Researcher: The target is a putative restriction endonuclease domain-containing protein from Planctomycetia: MSTAPRYVPHYTIDDYRRWEGDWELIDGVPVSMSPSPLGPHERIVAELSRQMLNQLIENECDCRVYTNLDWIVSDDTVVRPDLMVVCGIQPDRHLERPPAVVVEVLSAATRQRDLTAKRAIYLERDVTRYLIVDPDDQTVRVVMKHGEQSFGAGESMVFDVDAGCRVEIQCGRLFA

The starting binder is a nanobody: EVQLVESGGGLVQAGGSLRLSCVASGIDIRGSLMAWYRQPPGNERDWVATIIGKSTYYADSVKGRFTVSRDNAKNTLYLQMNSLEPEDTATYYCWDQQNDIWGQGTLVTVSS

Here is the predicted structure of the unmutated complex.
Amino acid sequence: MSTAPRYVPHYTIDDYRRWEGDWELIDGVPVSMSPSPLGPHERIVAELSRQMLNQLIENECDCRVYTNLDWIVSDDTVVRPDLMVVCGIQPDRHLERPPAVVVEVLSAATRQRDLTAKRAIYLERDVTRYLIVDPDDQTVRVVMKHGEQSFGAGESMVFDVDAGCRVEIQCGRLFA
Amino acid sequence: EVQLVESGGGLVQAGGSLRLSCVASGIDIRGSLMAWYRQPPGNERDWVATIIGKSTYYADSVKGRFTVSRDNAKNTLYLQMNSLEPEDTATYYCWDQQNDIWGQGTLVTVSS
């Protein structure tokens, strides 16, 4: 019997805070983050963080890069993106307002959520740019509220993280 | 191969107690989200209890009477049912969220 449950309980941030281990909470539904990401995934996150942070520092941007930080979106939604860029006031604990940039690196375990539920959350909550990195086809998609653009490994992409704060990402180096 | 096998159901008098077991194989249930559901005769499957790590949650209709627990060494989920009522009559299923699999169920009948 493989029938999905008809009456699923709805969990909140108060419940989330009691759980041991690594979890997300998406529209009241717990989502396990186990098992941990594998080496290739982590290399991509590290390289992207390096490229962004170096340029944010060089350009004297009031922005910081975070990996594996919780963003408390609402009472029933907590996400932990692979990478976030936060400009202006920085969180002392968890992020409680929209980041400028969110990045998700696709894996077999997370692919559907990153392309559907999380995409909807990020766009509805005023994330300016949602970057979807696909290691399998070596592309980066930049998703915005009213458009999407895809970049391959031979390309670079340029965008503003914040007003007057531009970064250029060498997509090929992410997949090297 | 992931499998869940429930046992411990049977006929019990109202006010009585019963303990259900769900033995998991092919997965390690430590720390994961596991749940009990029940399907009364002729009705839809209803949520009963959830365990996430050490945290437990219960439907209002069973709070204070049912206790969900987990024995990591035996890879087994339990549901202790006390003060049983005829309305608790149902087939009880365990569910593993990670793999979205169900056991085959164990029937509990509570006589008045």
């Amino acid at each position: 019997m493989s029938t999905a449950p008809r009456y699923v309980p709805h969990y909140t941030i108060d419940d989330y805070r009691r759980w041991e281990g690594d979890w997300e909470l998406i529209d009241g539904v717990p989502v396990s983050m186990s098992p941990s990401p594998l080496g290739p995934h982590e290399r991509i996150v590290a390289e992207l963080s390096r490229q962004m942070l170096n340029q944010l520092i060089e350009n004297e941007c009031d922005c910081r890069v975070y990996t594996n930080l919780d963003w408390i979106v609402s009472d029933d939604t907590v996400v932990r993106p692979d990478l976030m860029v936060v400009c202006g006031i920085q969180p002392d604990r968890h992020l409680e307002r929209p980041p400028a940039v969110v990045v998700e690196v696709l894996s077999a375990a997370t692919r559907q959520r990153d392309l559907t539920a999380k995409r909807a959350i990020y766009l509805e909550r005023d994330v300016t740019r949602y970057l979807i990195v696909d290691p399998d086809d070596q592309t980066v998609r930049v998703v915005m509220k009213h458009g999407e653009q895809s970049f391959g490994a031979g390309e670079s992409m340029v965008f503003d993280v914040d007003a007057g704060c531009r970064v250029e990402i060498q997509c090929g180096r992410l997949f090297a | 191969e992931v499998q869940l096998v429930e046992s411990g159901g049977g006929l019990v008098q109202a006010g009585g107690s019963l303990r259900l077991s769900c033995v998991a194989s092919g997965i390690d249930i430590r720390g994961s989200l596991m749940a009990w559901y029940r399907q009364p005769p002729g009705n839809e499957r209803d949520w009963v209890a959830t365990i996430i790590g050490k945290s437990t949650y219960y439907a209002d209709s069973v709070k204070g009477r049912f206790t969900v627990s987990r024995d990591n060494a035996k890879n087994t989920l339990y549901l202790q049912m006390n003060s049983l009522e005829p309305e608790d009559t149902a087939t009880y299923y365990c569910w593993d969220q990670q793999n979205d699999i169900w056991g085959q169920g164990t029937l509990v009948t509570v006589s008045s």

Where do they meet?

Modeller: All structures and binding outcomes here are computed, not measured. Numbering runs sequentially along each chain, not by an antibody scheme. The binder's Leu33, in CDR1, and Ile52 and Tyr57, in CDR2, cover a largely aromatic target patch of Tyr11, Trp19, Trp23 and Pro30. Framework residues Tyr37, Trp47 and Trp102 meet the target's N-terminal stretch, while binder Glu44 and Lys54 form salt bridges with target Arg6 and Glu20, respectively. Each mutant is compared with the working design, the best so far.

Researcher: Which way does affinity move with Gln98Tyr, in CDR3?

Modeller: Downward, in the prediction. The glutamine grazes target Ser34, and the tyrosine only brushes target Ser32 and Ala109. The ring seems to find no snug place, and a new salt bridge from binder Asp46 to target Arg6 does not compensate.

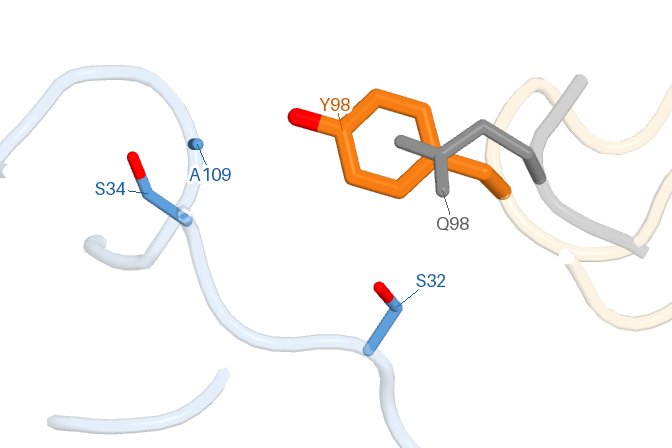
Gln98Tyr with target Ser32, Ser34 and Ala109, showing the old side chain in gray, the new in orange and target residues in blue. These views use one predicted model apiece and draw its polar contacts as dashes; a bond that most other predictions lack is treated as absent in the text.

Researcher: Would Ser55Gly, in CDR2, disrupt binding?

Modeller: Yes, predicted binding is badly disrupted. Light contact with target Arg18 and Trp19 disappears, as does binder Glu44's packing against target Arg6. That seems little for such a drop, so glycine may also loosen the loop.

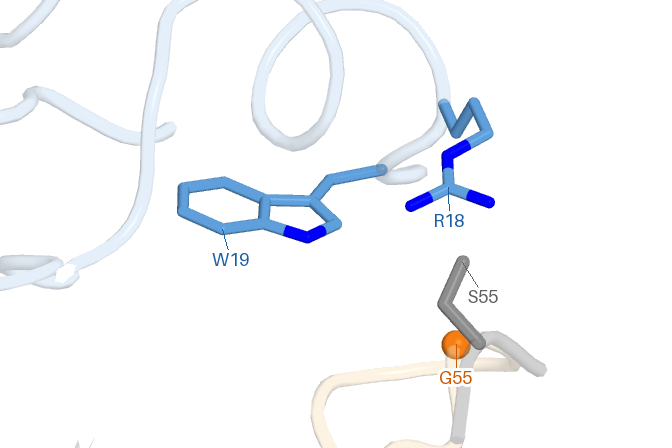
Ser55Gly with target Arg18 and Trp19.

Researcher: Are Ile52Tyr and the CDR3 substitution Trp95Lys tolerated together?

Modeller: No, much of the predicted affinity is lost. The isoleucine rests against target Trp19 and Trp23, while binder Trp95 has no lasting target contact. The mutant cannot be placed reliably, so contacts cannot tell us which substitution does the harm.

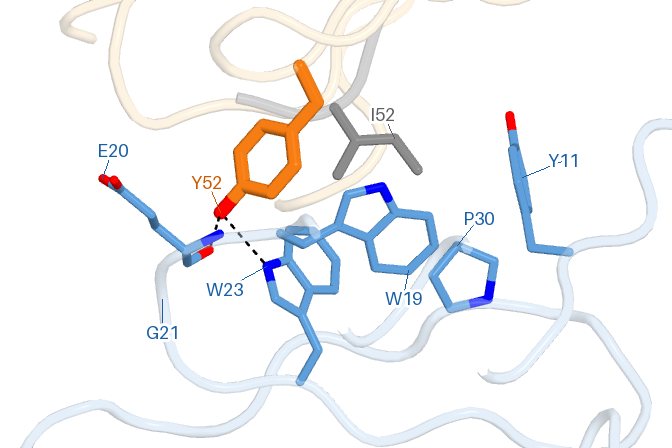
Ile52Tyr with target Tyr11, Trp19, Trp23 and Pro30.

Researcher: Ser55Thr with Gln97Leu, in CDR3, would impair recognition. True?

Modeller: True, as modelled. Threonine gains packing against target Trp19 and a hydrogen bond to the target's Arg18 backbone, but leucine cannot keep glutamine's bond to the backbone of target Pro30. Framework contacts also shift, with less packing against target Pro5, so the cause is unresolved.

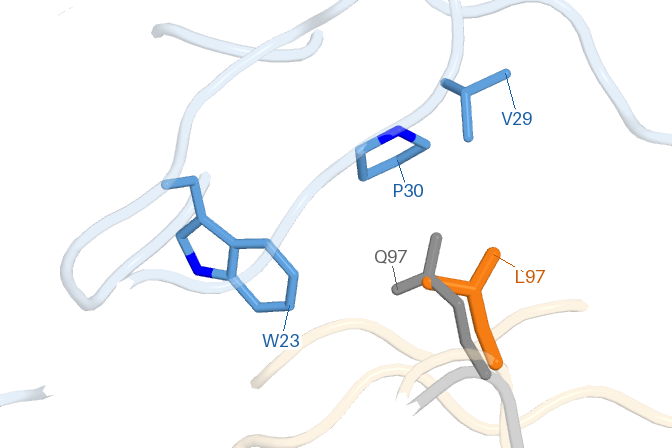
Gln97Leu with target Trp23, Val29 and Pro30.

Researcher: Where does Leu33Phe take affinity?

Modeller: Predicted affinity falls. Both side chains lie against target Trp23 and Pro30, so the contacts do not explain it. The rigid, larger ring may fit less comfortably.

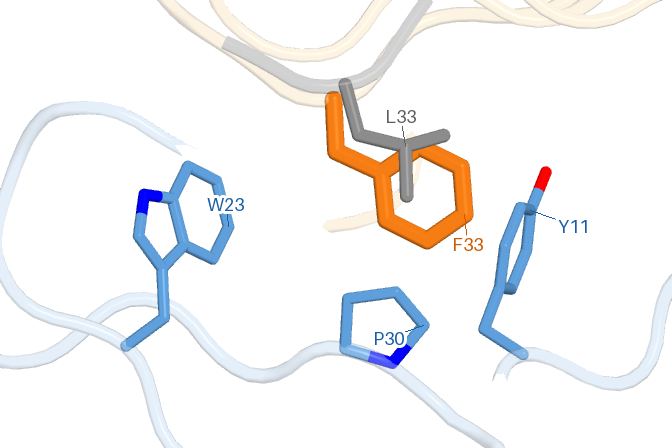
Leu33Phe with target Tyr11, Trp23 and Pro30.

Researcher: Would Tyr57Phe with Gln98Tyr disrupt binding?

Modeller: Yes, severely, by prediction, and no dependable bound arrangement emerges. Binder Tyr57 sits against target Tyr11 and Asp15 and hydrogen-bonds to target Trp19. Phenylalanine lacks the hydroxyl for that bond, but Gln98Tyr is unfavorable alone, so the hydroxyl's share is unknown.

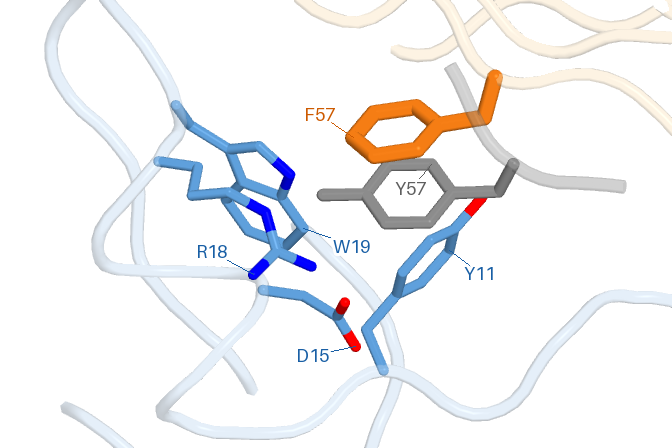
Tyr57Phe with target Tyr11, Asp15, Arg18 and Trp19.

Researcher: Is Leu33Ile tolerated without loss of affinity?

Modeller: Yes, and predicted affinity even improves, making this the working design. Isoleucine still meets target Trp23 and Pro30, but branches nearer the backbone, which may reseat the binder. Binder Ile52 gains target Tyr11, binder Trp95 gains target Val8, and binder Tyr37 hydrogen-bonds to the target's Tyr7 backbone. Those gains apparently outweigh hydrogen bonds lost by binder Thr50 and Gln97.

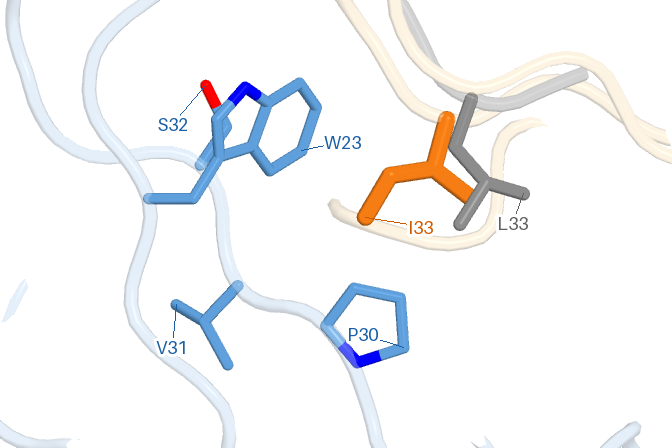
Leu33Ile with target Trp23, Pro30, Val31 and Ser32.

Researcher: Met34Ile, in CDR1, would impair recognition. True?

Modeller: Not true; recognition is predicted to improve, and the substitution is kept. Neither side chain steadily touches the target, yet binder Ile33 and Gln98 both gain packing against target Val31. The effect is presumably indirect, through the nanobody's internal packing.

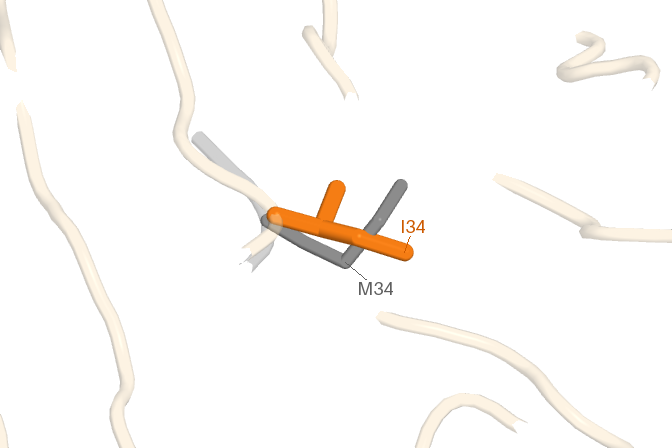
Met34Ile, with no target residue near enough to draw.

Researcher: Which direction does affinity move with Gln98Val?

Modeller: Sharply downward, as computed. Binder Gln98 now lies against the target strand at Val31 and Ser32, hydrogen-bonding to the latter's backbone. Valine is shorter, cannot make that side-chain bond, and only skims target Ser32. Binder Ile33 also loses target Val31.

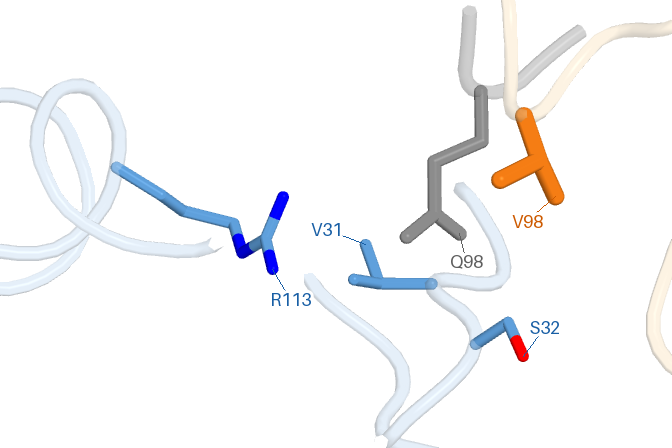
Gln98Val with target Val31, Ser32 and Arg113.

Researcher: Would Arg30Asn with Ile33Leu, both in CDR1, disrupt binding?

Modeller: No, modelled binding looks about the same, and the working design stands. Asparagine gives up arginine's faint touch on target Trp23, while leucine keeps target Trp23 and Pro30 but loses Val31. Isoleucine's earlier advantage may depend on context, or Arg30Asn may offset its removal.

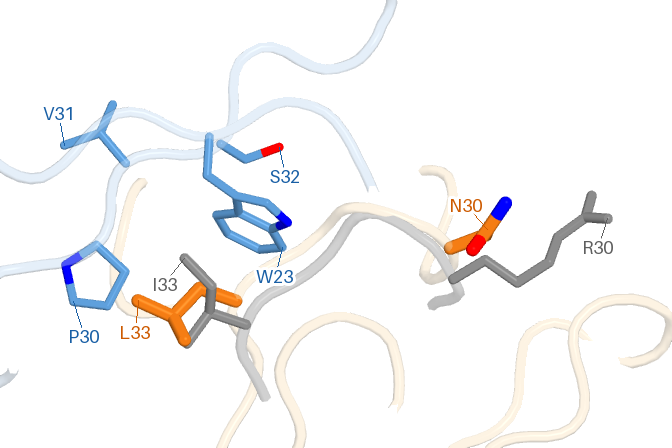
Ile33Leu and Arg30Asn with target Trp23, Pro30, Val31 and Ser32.

Researcher: Is the CDR2 pair Gly53Ser and Ser55Ala tolerated?

Modeller: Yes, and computed affinity rises, so both join the working design. Where glycine only grazes target Glu20 and Trp23, serine nestles against both and Trp19, and hydrogen-bonds to the target's Glu20 backbone. Alanine keeps position 55's light contact with target Arg18 and Trp19. The contacts point toward the new serine, though neither substitution is isolated.

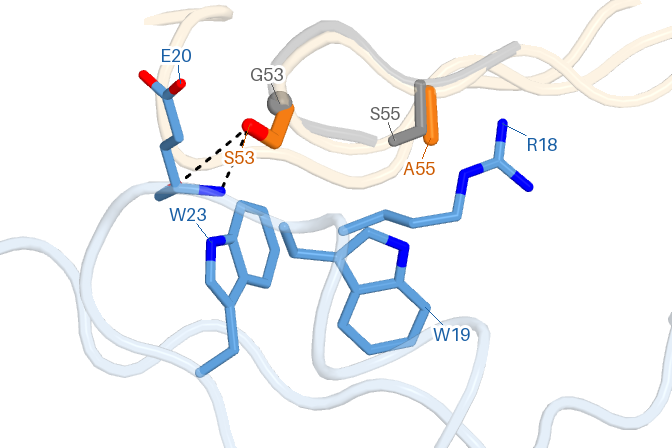
Gly53Ser and Ser55Ala with target Arg18, Trp19, Glu20 and Trp23.

Researcher: Gln97Thr with Gln98Ile would impair recognition. True?

Modeller: True, and the predicted impairment is large. Binder position 97 loses only glancing contacts, but 98 loses its packing and backbone hydrogen bond on the target strand, echoing the valine mutant. Binder Ile33 and Ser53 also lose their packing against target Val31 and Trp23, respectively.

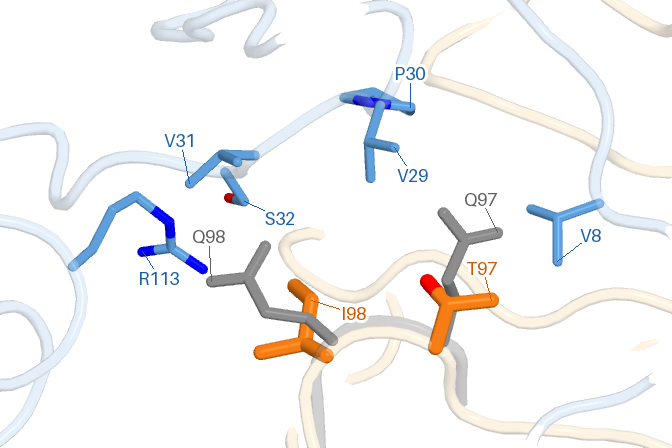
Gln98Ile and Gln97Thr with target Val8, Val29, Pro30, Val31 and Ser32.

Researcher: How does affinity move with Ser32Gly, in the binder's CDR1, plus Ile52Leu?

Modeller: It is expected to drop, though the contacts do not show why. Binder position 32 still skims target Trp23, and 52 still meets target Tyr11, Trp19, Trp23 and Pro30. Leucine's shape or glycine's flexibility could be responsible.

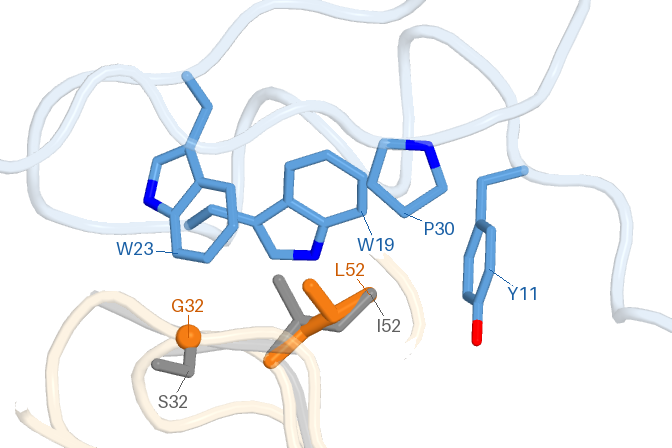
Ile52Leu and Ser32Gly with target Tyr11, Trp19, Trp23 and Pro30.

Researcher: Would Ser53Asn with Asp100Trp, in CDR3, disrupt binding?

Modeller: Yes, predicted binding weakens. Asparagine keeps the bond to the target's Glu20 backbone but loses target Trp23. Tryptophan trades aspartate's hydrogen bond to target Thr3 for packing against target Ala4 and Pro5. Binder Arg45 and Asp46 gain contacts near the target's N-terminus, while binder Lys54 loses its salt bridge, suggesting that gains there do not repay losses at CDR2.

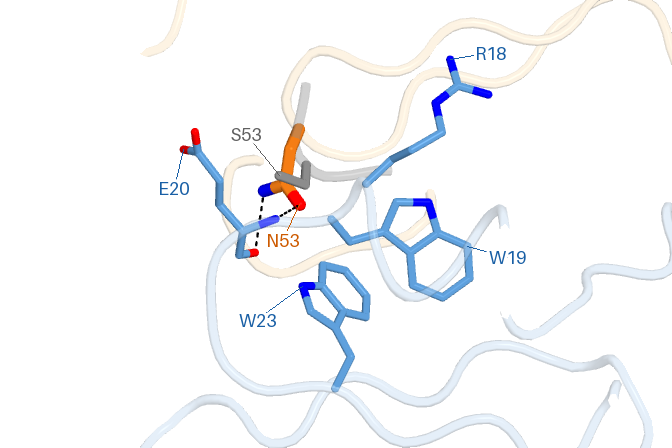
Ser53Asn with target Arg18, Trp19, Glu20 and Trp23.

Researcher: Does the binder tolerate Ser32Tyr with Tyr57Leu?

Modeller: No, modelled affinity falls steeply. The new tyrosine reaches target Ser34. Leucine contacts target Pro9 and Tyr11, but forfeits binder Tyr57's hydrogen bonds to target Asp15 and Trp19 and its packing against target Asp15 and Arg18. Packing elsewhere against target Val31 and Trp23 also thins.

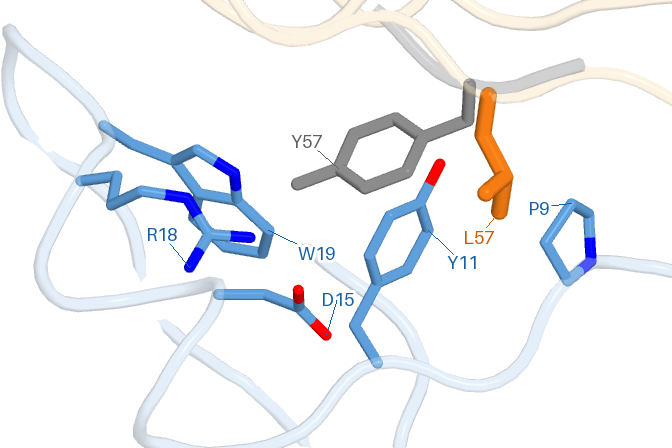
Tyr57Leu with target Pro9, Tyr11, Asp15, Arg18 and Trp19.

Researcher: Ala55Gln would impair recognition. True?

Modeller: Not true; predicted recognition stays roughly steady, and alanine remains. The longer glutamine rests more fully against target Arg18 and Trp19, but binder Tyr57 loses its hydrogen bond to target Asp15, perhaps cancelling the gain.

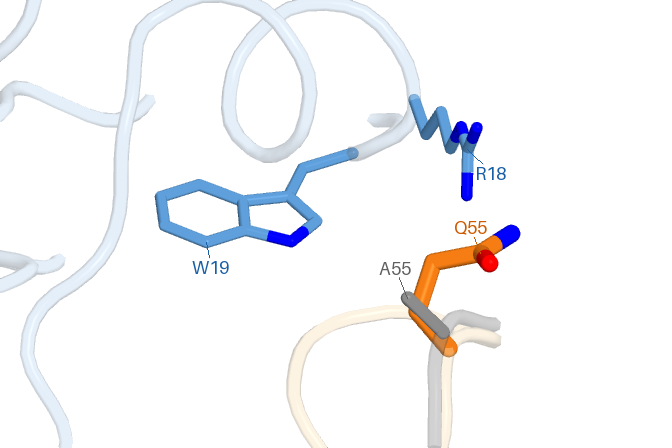
Ala55Gln with target Arg18 and Trp19.

Researcher: Which way does affinity go with Tyr57Trp?

Modeller: Downward, by prediction. Tryptophan retains target Tyr11, Asp15 and Arg18, including the hydrogen bond to Asp15, but lies against target Trp19 without bonding to it. Binder Ser53 also loses target Trp23, so the larger ring may displace the loop.

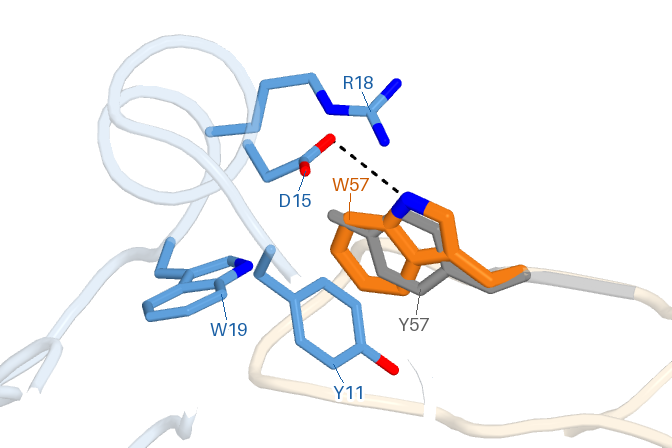
Tyr57Trp with target Tyr11, Asp15, Arg18 and Trp19.

Researcher: Would Asp100Ser disrupt binding?

Modeller: No, computed binding looks essentially undisturbed, and the working design keeps aspartate. A hydrogen bond to target Thr3 gives way to one with the target's Ser2 backbone, so the charge seems dispensable. Binder Trp102 gains target Met1, while binder Ser53 loses target Trp23.

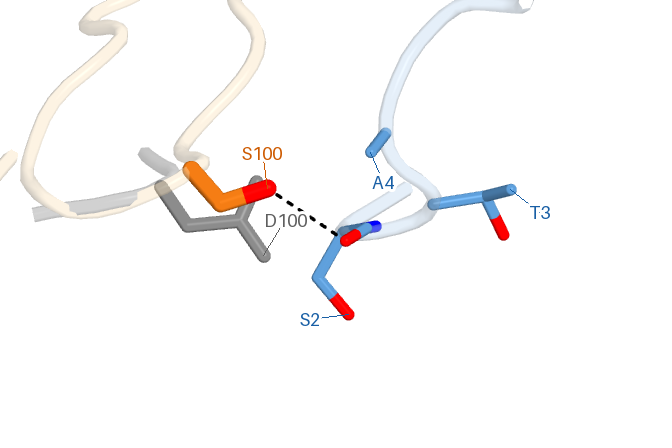
Asp100Ser with target Ser2, Thr3 and Ala4.

Researcher: Which design is best overall?

Modeller: The one carrying Leu33Ile, Met34Ile, Gly53Ser and Ser55Ala, which has a confidently modelled interface and is predicted to bind far better than the start: EVQLVESGGGLVQAGGSLRLSCVASGIDIRGSIIAWYRQPPGNERDWVATIISKATYYADSVKGRFTVSRDNAKNTLYLQMNSLEPEDTATYYCWDQQNDIWGQGTLVTVSS

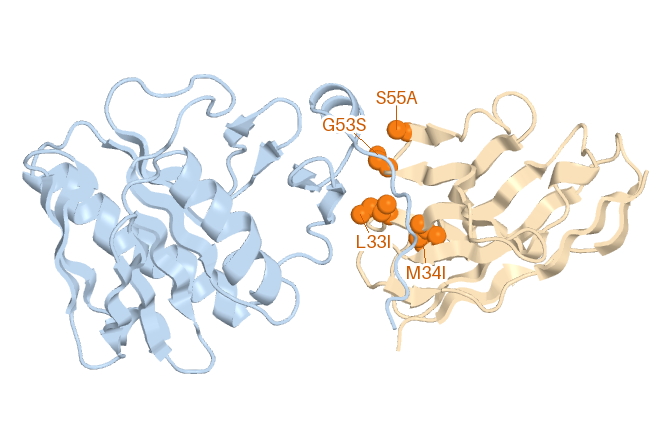
The whole final complex, with the target in pale blue, the binder in pale orange and side chains that differ from the start as orange spheres.

Researcher: What does this target want from a binder?

Modeller: The predictions favor aliphatic side chains at binder positions 33 and 52 against target Trp23 and Pro30, with isoleucine at both in the best design and another at 34 helping indirectly. They favor residues that both pack and hydrogen-bond: binder Tyr57 at target Asp15 and Trp19, binder Gln98 along target Val31 and Ser32, and probably binder Ser53 at target Glu20. Binder Tyr37, Trp47, Trp95 and Trp102 supply aromatic surfaces for the target's N-terminal stretch, and binder Glu44 and Lys54 supply salt bridges.

Binder position 55 accepts alanine or glutamine, and 100 accepts serine. The predictions argue against glycine at 55, phenylalanine at 33, tryptophan at 57, and valine or tyrosine at 98. They also argue against buying extra contact at the expense of the fit around the target's Trp19, Trp23 and Val31.